# Tuning a nanobody against a DUF768 protein

The target is a DUF768 domain-containing protein from Alphaproteobacteria, and the sequence here may be just one domain of it. The binder is a 124-residue nanobody. All structures are modeled, and every effect on binding is an estimate untested in the lab.

Target: MDVHTTKFITDWTTEHAPPGAVRDRRVEASRLAARLLNHGATKGLEREDIEEAIGADLEFYMFQAISKAMKQHNGMSDRALRDTPRLRGTLHLSI

Starting design: QVQLVESGGGLVQAGDSLRVSCAGSGFTFSDYRMGWFRQAPGKEREFVASIAFTGSTDYADSVRGRFTISRDNAESMMYLQMNSLKPEDTAVYYCAAGDQRPGGIRSGRGDIYWGQGTQVTVSS

A model of the two together, with the target as the first chain:
Amino acid sequence: MDVHTTKFITDWTTEHAPPGAVRDRRVEASRLAARLLNHGATKGLEREDIEEAIGADLEFYMFQAISKAMKQHNGMSDRALRDTPRLRGTLHLSI
Amino acid sequence: QVQLVESGGGLVQAGDSLRVSCAGSGFTFSDYRMGWFRQAPGKEREFVASIAFTGSTDYADSVRGRFTISRDNAESMMYLQMNSLKPEDTAVYYCAAGDQRPGGIRSGRGDIYWGQGTQVTVSS
Repeated sequence: MDVHTTKFITDWTTEHAPPGAVRDRRVEASRLAARLLNHGATKGLEREDIEEAIGADLEFYMFQAISKAMKQHNGMSDRALRDTPRLRGTLHLSI
Repeated sequence: QVQLVESGGGLVQAGDSLRVSCAGSGFTFSDYRMGWFRQAPGKEREFVASIAFTGSTDYADSVRGRFTISRDNAESMMYLQMNSLKPEDTAVYYCAAGDQRPGGIRSGRGDIYWGQGTQVTVSS
């Protein structure tokens, strides 16, 4: 796959992914995917081009990127999330 | 084993509405991009709509504004609400489930699971 396309997508995603915890990662993944599609269109990239470069479904890729950013920025570990009475549970990406 | 079962097809008149459904089993429904394709006699199977695991929707231009795709992850169901039906919408409608691999459900490439199809016939 085109190295320039892959770098464009990875750099853009790093720059624009929310820097911390988000309320609903699925909603944010959808929003971020839509933003990349709009920006990519100005450079002649279609959804298929983007997904080929990242090797994944675009919304799934964005969900993973948001989850990574949330984990690194949020002062809460997966263990702390499980121990909090708010509904416990390990952050889980079943895909 | 993955199973996709469509239902709700039928004969309607132009201008009518119809809802088709797809029941999924044998996989974690909420993790998959789900979609609808259709095939008219003598034509290739064509993309109609898809819905990502996030809920984001995508439509073919020919149905945008008339068709609405939705999913109920708790019941492992996907739906296609078809409004303002035209004779050109006559086809067998297929439910599809695609994993997160490249090529996606829209292109019809990759590991895509298919239902048996349900007939929709729109008379003038």

Numbering is sequential along each chain, with no antibody scheme applied.

The starting design sets its three binding loops, the CDRs, against a largely helical, acidic patch. In CDR1, Arg33 forms salt bridges with target Asp57 and Glu59, while lying near the like charge of target Arg47. In CDR2, Phe53 rests against target Arg26, Glu59, Phe60 and Phe63. Its neighbors Ala52, Thr54 and Ser56 also touch Glu59, and the latter two hydrogen-bond to target Ser30. In CDR3, Gln100 pairs its backbone with that of target Asp57, and Pro102 leans on target Gly55.

Each candidate is built on, and compared with, the working design: the best one so far.

## 1. p.Ala52Ser

This substitution adds a hydroxyl to binder Ala52, whose methyl rests on target Glu59. Due to p.Ala52Ser, the predicted interaction is severely undermined. The model finds no reliable pose, so there are no new contacts to inspect. The spot may be too snug for even one extra polar group.

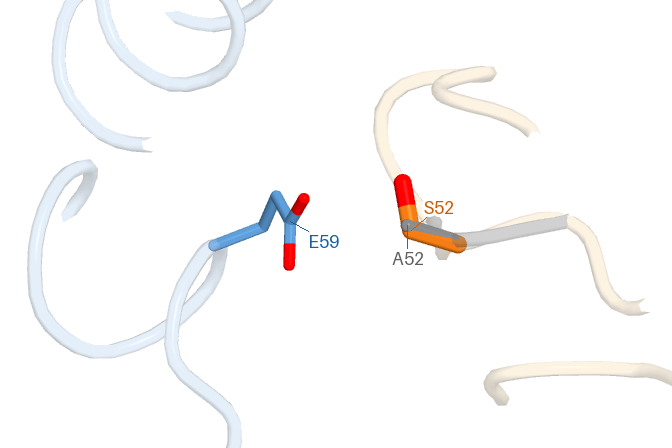
Position 52 with p.Ala52Ser laid onto the earlier pose, showing the old side chain in gray, the new one in orange and target Glu59 in blue. Throughout, dashed lines are the polar contacts of just the one model drawn; some don't hold up in repeat predictions, and the text doesn't count them.

## 2. p.Ser30Phe/p.Arg33Ile/p.Thr54Ala

Binder Ser30 grazes target Arg26, Arg33 holds the two salt bridges, and Thr54 hydrogen-bonds to target Ser30. With all three made nonpolar, the candidate falls far below the working design in predicted binding. Its placement is uncertain. Losing those polar links could explain this, though no single substitution can be blamed.

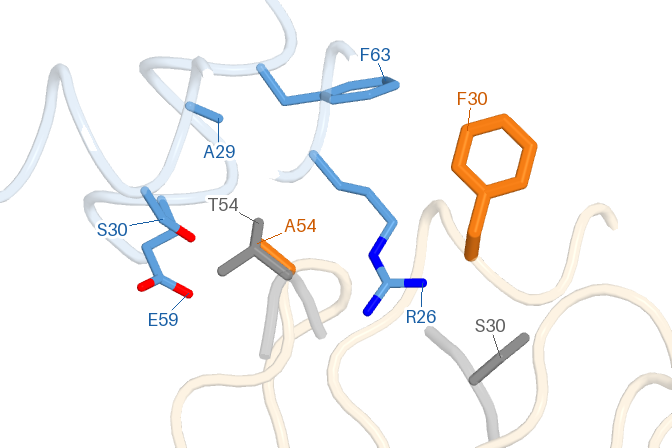
p.Thr54Ala and p.Ser30Phe with target Arg26, Ser30, Glu59 and Phe63.

## 3. p.Arg33His

Histidine replaces the binder arginine that reaches target Asp57 and Glu59. It seems from the model that this variant binds less strongly than the working design. No dependable pose emerges. Histidine is shorter and mostly uncharged at neutral pH, so it probably cannot serve both carboxylates.

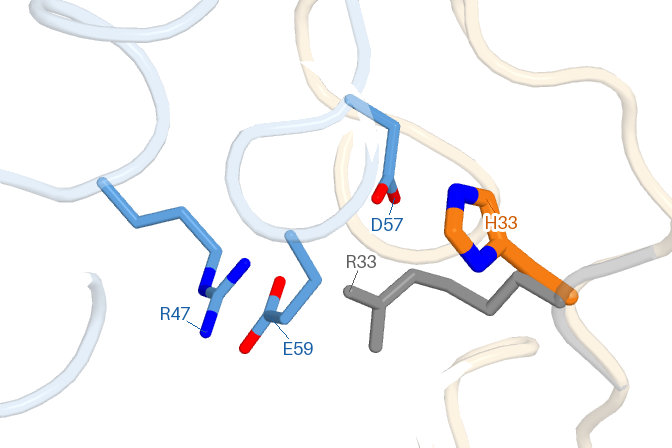
p.Arg33His laid onto the earlier pose, with target Arg47, Asp57 and Glu59.

## 4. p.Arg33Asp

Here the charge at binder position 33 is reversed, in a spot near target Arg47 as well as Asp57 and Glu59. With p.Arg33Asp, the binder is predicted to hold the target far less tightly. The complex is unresolved, but repulsion from the two acids likely outweighs any attraction to Arg47.

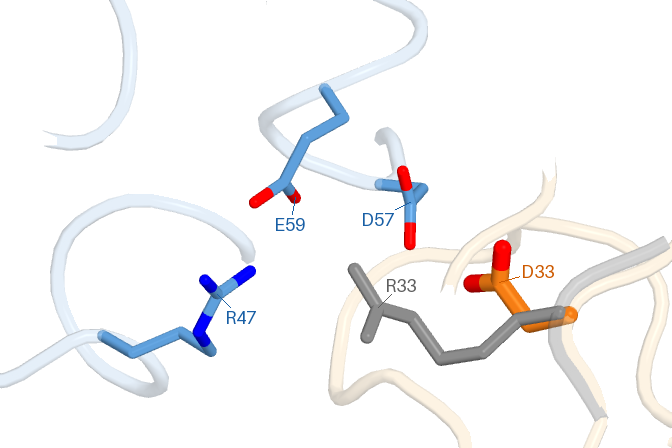
p.Arg33Asp laid onto the earlier pose, with target Arg47, Asp57 and Glu59.

## 5. p.Ser30Thr/p.Asp31Gln/p.Arg33Asn

Three CDR1 residues change: Ser30, which brushes target Arg26; Asp31, which has no lasting contact; and the salt-bridging Arg33. In the presence of these substitutions, modeled binding appears diminished, and the pose is in doubt. Asparagine's lack of charge is a plausible cause, although its effect is not isolated.

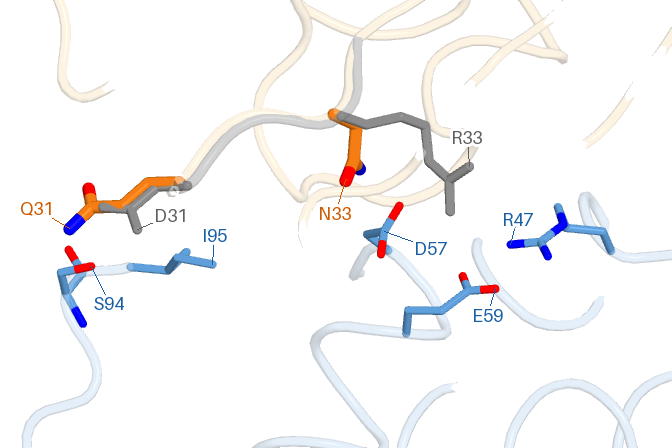
p.Asp31Gln and p.Arg33Asn laid onto the earlier pose, with target Arg47, Asp57 and Glu59.

## 6. p.Arg33Lys/p.Phe53Tyr/p.Arg106Tyr

Binder Arg33 pairs with the target's acids, Phe53 sits against target Phe60 and Phe63, and Arg106 skims target Glu48. Due to this trio of substitutions, the computed interaction is greatly weakened. No trustworthy pose shows why. Lysine keeps the charge but lacks arginine's broad hydrogen-bonding head, and tyrosine at 53 brings a hydroxyl toward a greasy surface. Any of the three changes could contribute.

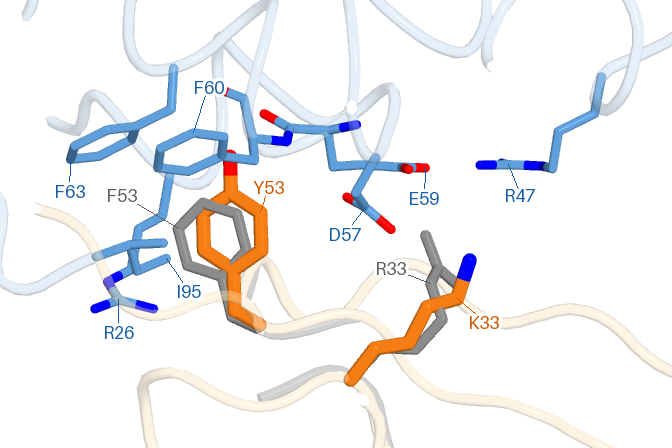
p.Phe53Tyr and p.Arg33Lys laid onto the earlier pose, with target Arg26, Asp57, Glu59, Phe60 and Phe63.

## 7. p.Gln100Arg/p.Arg101Ala/p.Pro102Arg

In CDR3, Gln100 touches target Asp57 and Phe60, Arg101 has no steady partner, and Pro102 rests on target Gly55. This set far outperforms the working design in predicted binding, and all three substitutions are carried forward.

Arg100 keeps the backbone bond to Asp57 and the contact with Phe60, despite lying near target Arg26. Ala101 now also meets Phe60, while Arg102 only brushes Gly55. Better coverage of the aromatic ring and extra positive charge near an acidic surface may both help, but the credit belongs to the set.

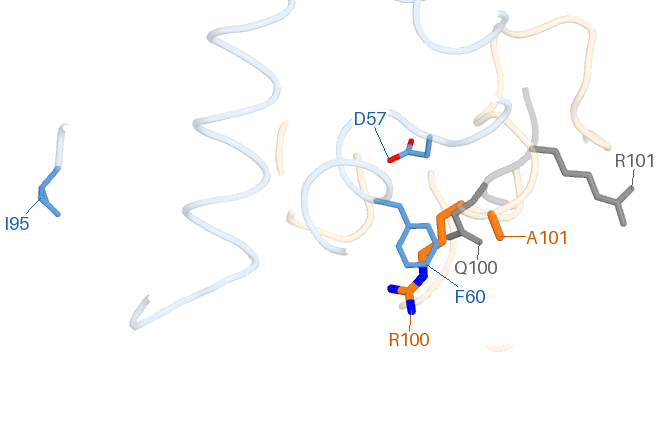
p.Gln100Arg and p.Arg101Ala with target Asp57 and Phe60.

## 8. p.Ala52Ser

Binder Ala52 still sits on target Glu59, and serine is now tried alongside the revised CDR3. It seems that this variant binds much less strongly than the working design in the model. Again no firm pose appears. Seeing this in two backgrounds suggests a local preference for alanine's small, nonpolar side chain.

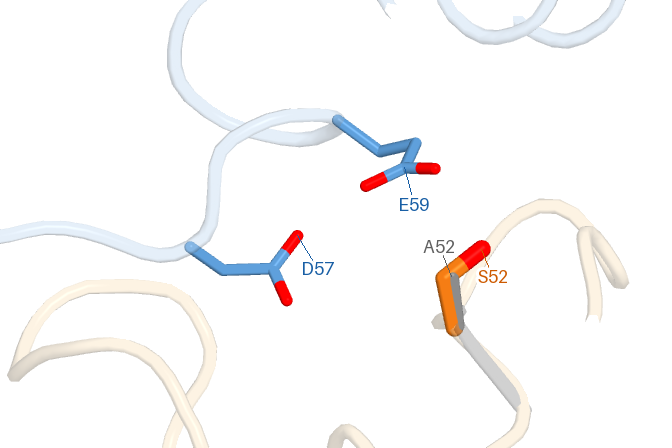
p.Ala52Ser laid onto the earlier pose, with target Asp57 and Glu59.

## 9. p.Arg102Ser

Binder Arg102, in marginal contact with target Gly55, becomes a small neutral residue. With p.Arg102Ser, the binder is expected to bind about as tightly, and the working design stays as it is. Ser102 skims target Gly55 and Ala56, and binder Ser107 picks up target Glu52. The charge at 102 therefore looks dispensable.

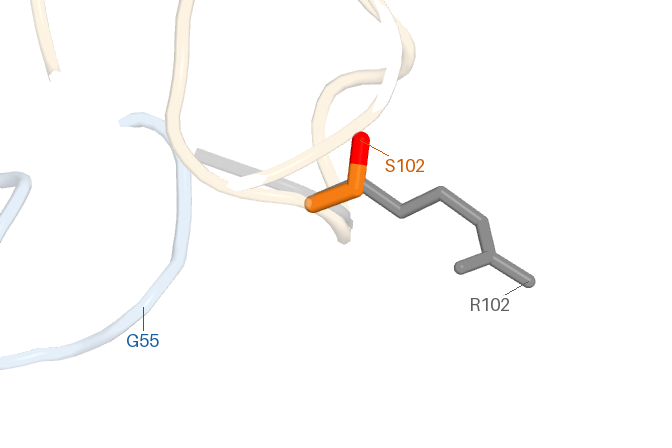
p.Arg102Ser beside target Gly55.

## 10. p.Arg33Leu

Leucine offers a nonpolar surface where binder Arg33 bridges target Asp57 and Glu59. In the presence of p.Arg33Leu, predicted binding is reduced. Leu33 rests against Asp57, but both salt bridges are gone. Binder Ser56 gains a hydrogen bond to Glu59 as Thr54 loses touch with it. Simple contact apparently cannot replace charge pairing here.

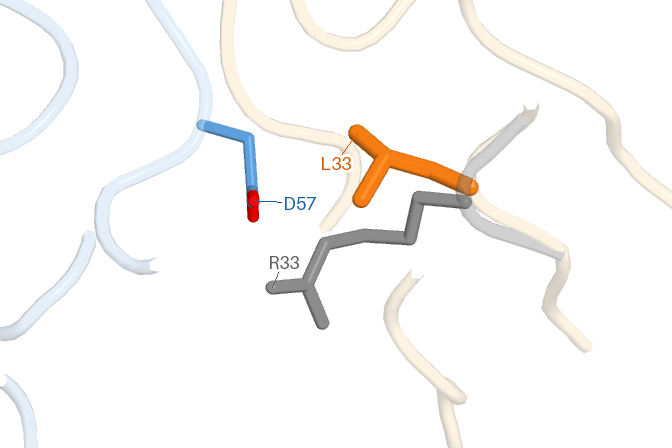
p.Arg33Leu beside target Asp57, with the old binder laid onto the new pose.

## 11. p.Ala52Pro/p.Ser56Arg/p.Ser107Ala

Binder Ala52 and Ser56 both lie against target Glu59, and Ser107 against target Glu51. Due to these three substitutions, the modeled interaction is badly undermined, with no convincing pose. Proline may distort CDR2, or arginine may crowd Glu59 despite its complementary charge. The effects cannot be separated.

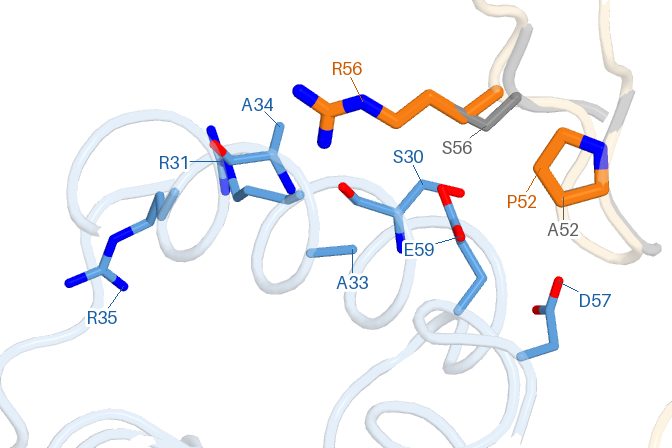
p.Ser56Arg and p.Ala52Pro laid onto the earlier pose, with target residues including Ser30, Asp57 and Glu59.

## 12. p.Gly104Ala

A methyl is added to binder Gly104, which lightly touches target Glu51, Ala56 and Asp57. The candidate underperforms the working design in predicted binding. Ala104 presses on Glu51, and binder Ser107 gains contact with target Glu48, so the contacts do not explain the drop. The loop may need a backbone shape that comes most easily to glycine.

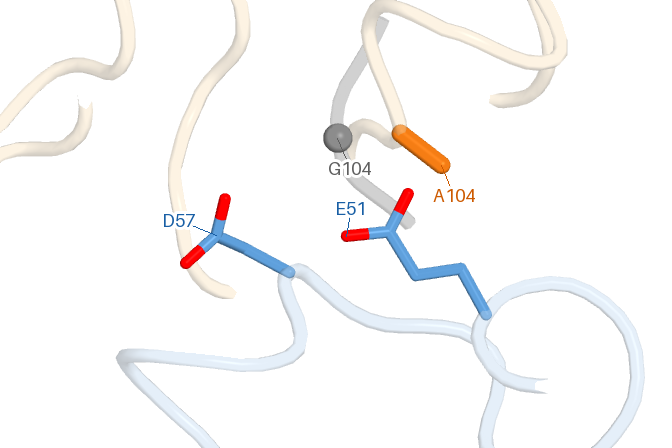
p.Gly104Ala with target Glu51 and Asp57.

## 13. p.Arg102Tyr

An aromatic ring replaces binder Arg102 at its glancing contact with target Gly55. It seems that the p.Arg102Tyr variant has weaker computed binding than the working design. Tyr102 only grazes target Gly55 and Ala56, and binder Ala101 loses target Phe60. Since both serine and flexible arginine are tolerated, the rigid ring may be nudging the loop out of place.

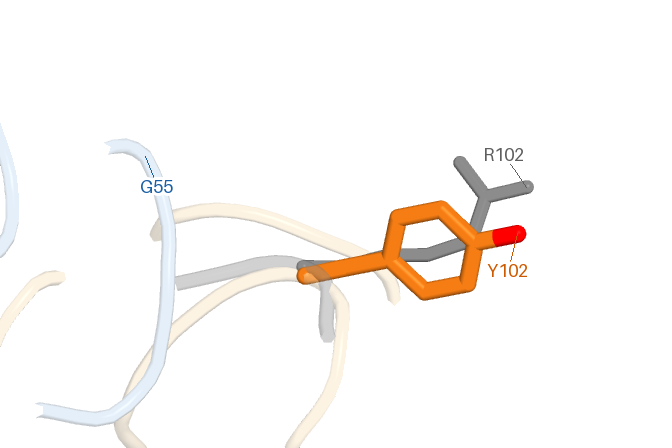
p.Arg102Tyr beside target Gly55.

## 14. p.Ser56Trp/p.Gly103Lys/p.Ser107Gly

Binder Ser56 touches target Glu59, Gly103 makes a backbone hydrogen bond with target Gly55, and Ser107 touches target Glu51. With these substitutions, the binder is predicted to bind far less tightly, and the model cannot place it with confidence. Two large side chains arrive where small residues approach the target closely, so crowding is a reasonable guess for the set.

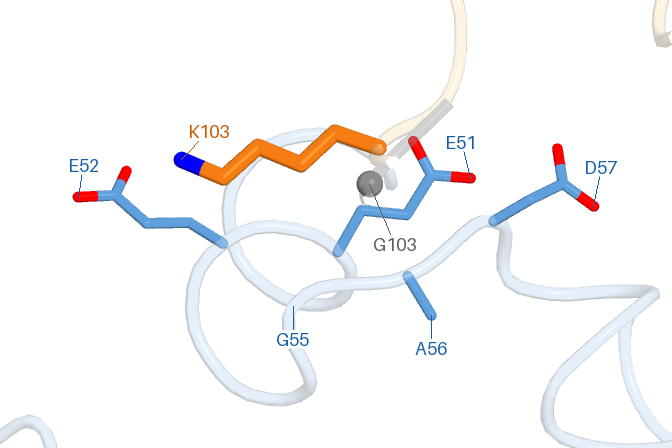
p.Gly103Lys with target Glu51, Glu52, Gly55, Ala56 and Asp57.

## 15. p.Phe53Arg/p.Thr54Ser/p.Ala101Phe

Binder Phe53 and Ala101 both contact target Phe60, while Thr54 touches target Arg26 and Glu59 and bonds to target Ser30. In the presence of this set, predicted binding drops sharply and the pose is unsettled. Arginine at 53 would put a positive charge by target Arg26 and two aromatic rings, and phenylalanine may not fit at 101. Neither explanation is tested alone.

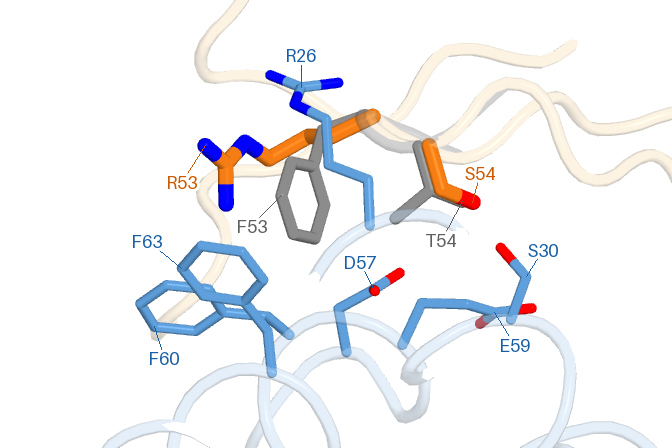
p.Phe53Arg and p.Thr54Ser laid onto the earlier pose, with target Arg26, Ser30, Glu59, Phe60 and Phe63.

## 16. p.Phe53Leu/p.Arg100Ile/p.Arg109Tyr

Binder Phe53 covers target Phe60 and Phe63, Arg100 bonds to the backbone of target Asp57, and Arg109 bonds to the backbone of target Glu52. Due to these substitutions, the predicted interaction is weakened.

The nanobody shifts. Leu53 now meets target Arg26 and Ser30, Ile100 meets target Arg26 and Glu59, and Tyr109 reaches Phe60. The hydrogen bonds made by the three old residues disappear, and binder Ala52 and Thr54 leave Glu59. The new contacts apparently do not make up for the old arrangement.

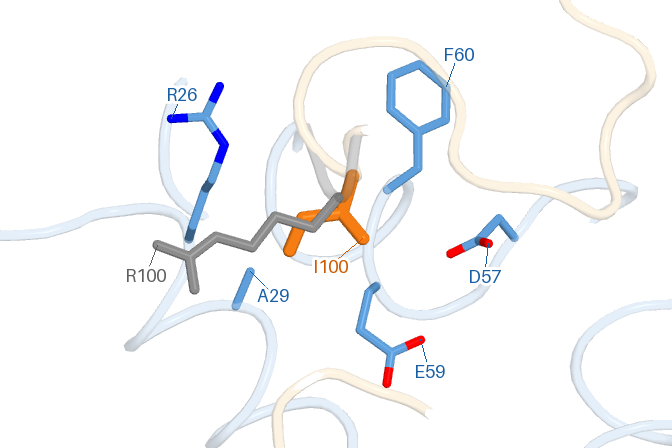
p.Arg100Ile with target Arg26, Asp57, Glu59 and Phe60, the old binder laid onto the new pose.

## 17. p.Gly98Arg

Binder Gly98, at the base of CDR3, has no consistent contact with the target. Set against the working design, p.Gly98Arg comes out ahead in predicted binding and is kept.

Arg98 has no consistent contact either. Elsewhere, binder Gly103 gains a backbone hydrogen bond with target Asp57, and Ser56 bonds to target Glu59 as Thr54 lets go of it. The effect looks indirect, perhaps through a steadier loop or longer-range attraction to the acidic patch.

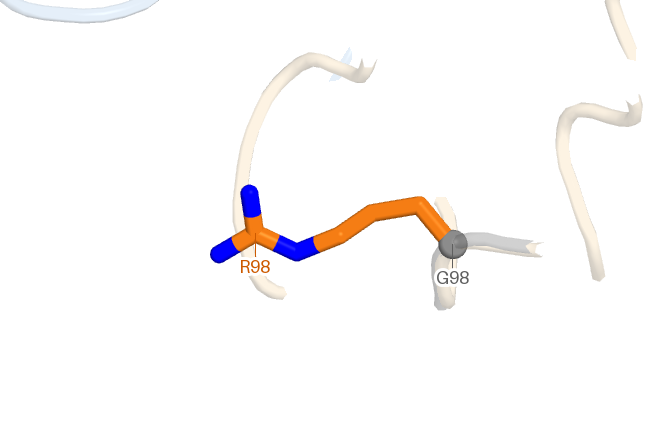
p.Gly98Arg with the old binder laid onto the new pose and no target residue near enough to draw.

## The resulting design

The best design overall carries p.Gly98Arg/p.Gln100Arg/p.Arg101Ala/p.Pro102Arg. Its predicted binding is far better than that of the starting design, and its interface is modeled with confidence.

Final design: QVQLVESGGGLVQAGDSLRVSCAGSGFTFSDYRMGWFRQAPGKEREFVASIAFTGSTDYADSVRGRFTISRDNAESMMYLQMNSLKPEDTAVYYCAARDRARGGIRSGRGDIYWGQGTQVTVSS

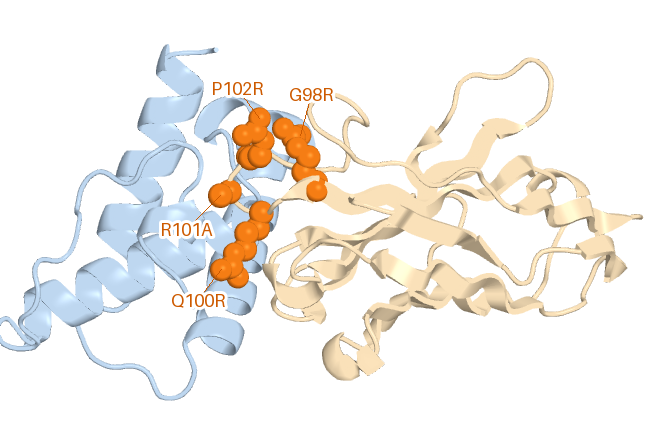
The whole final complex, with the target in pale blue, the binder in pale orange and the side chains that differ from the start as orange spheres.

## What this target wants

The predictions favor a binder built around target Asp57 and Glu59. Arginine at binder position 33 pairs with both, and every candidate that replaces it fares worse. Around Glu59, the models favor alanine at 52 and retain small hydroxyl-bearing residues at 54 and 56, which bond to target Ser30 and Glu59 respectively.

Target Phe60 and Phe63 offer a nonpolar surface. Binder Phe53 covers both, with Arg100 and Ala101 adding to the cover on Phe60, though these positions are only varied in combinations. The backbones of binder Arg100 and Gly103 bond to target Asp57. Two further salt bridges appear in the final model, from binder Asp58 to target Arg47 and from binder Arg106 to target Glu48.

Within CDR3, the predictions favor arginine over glycine at 98, glycine over alanine at 104, and either arginine or serine at 102. They argue against a neutral or acidic residue at 33, a hydroxyl at 52, tyrosine at 102 and, more tentatively, bulky side chains at 56 and 103.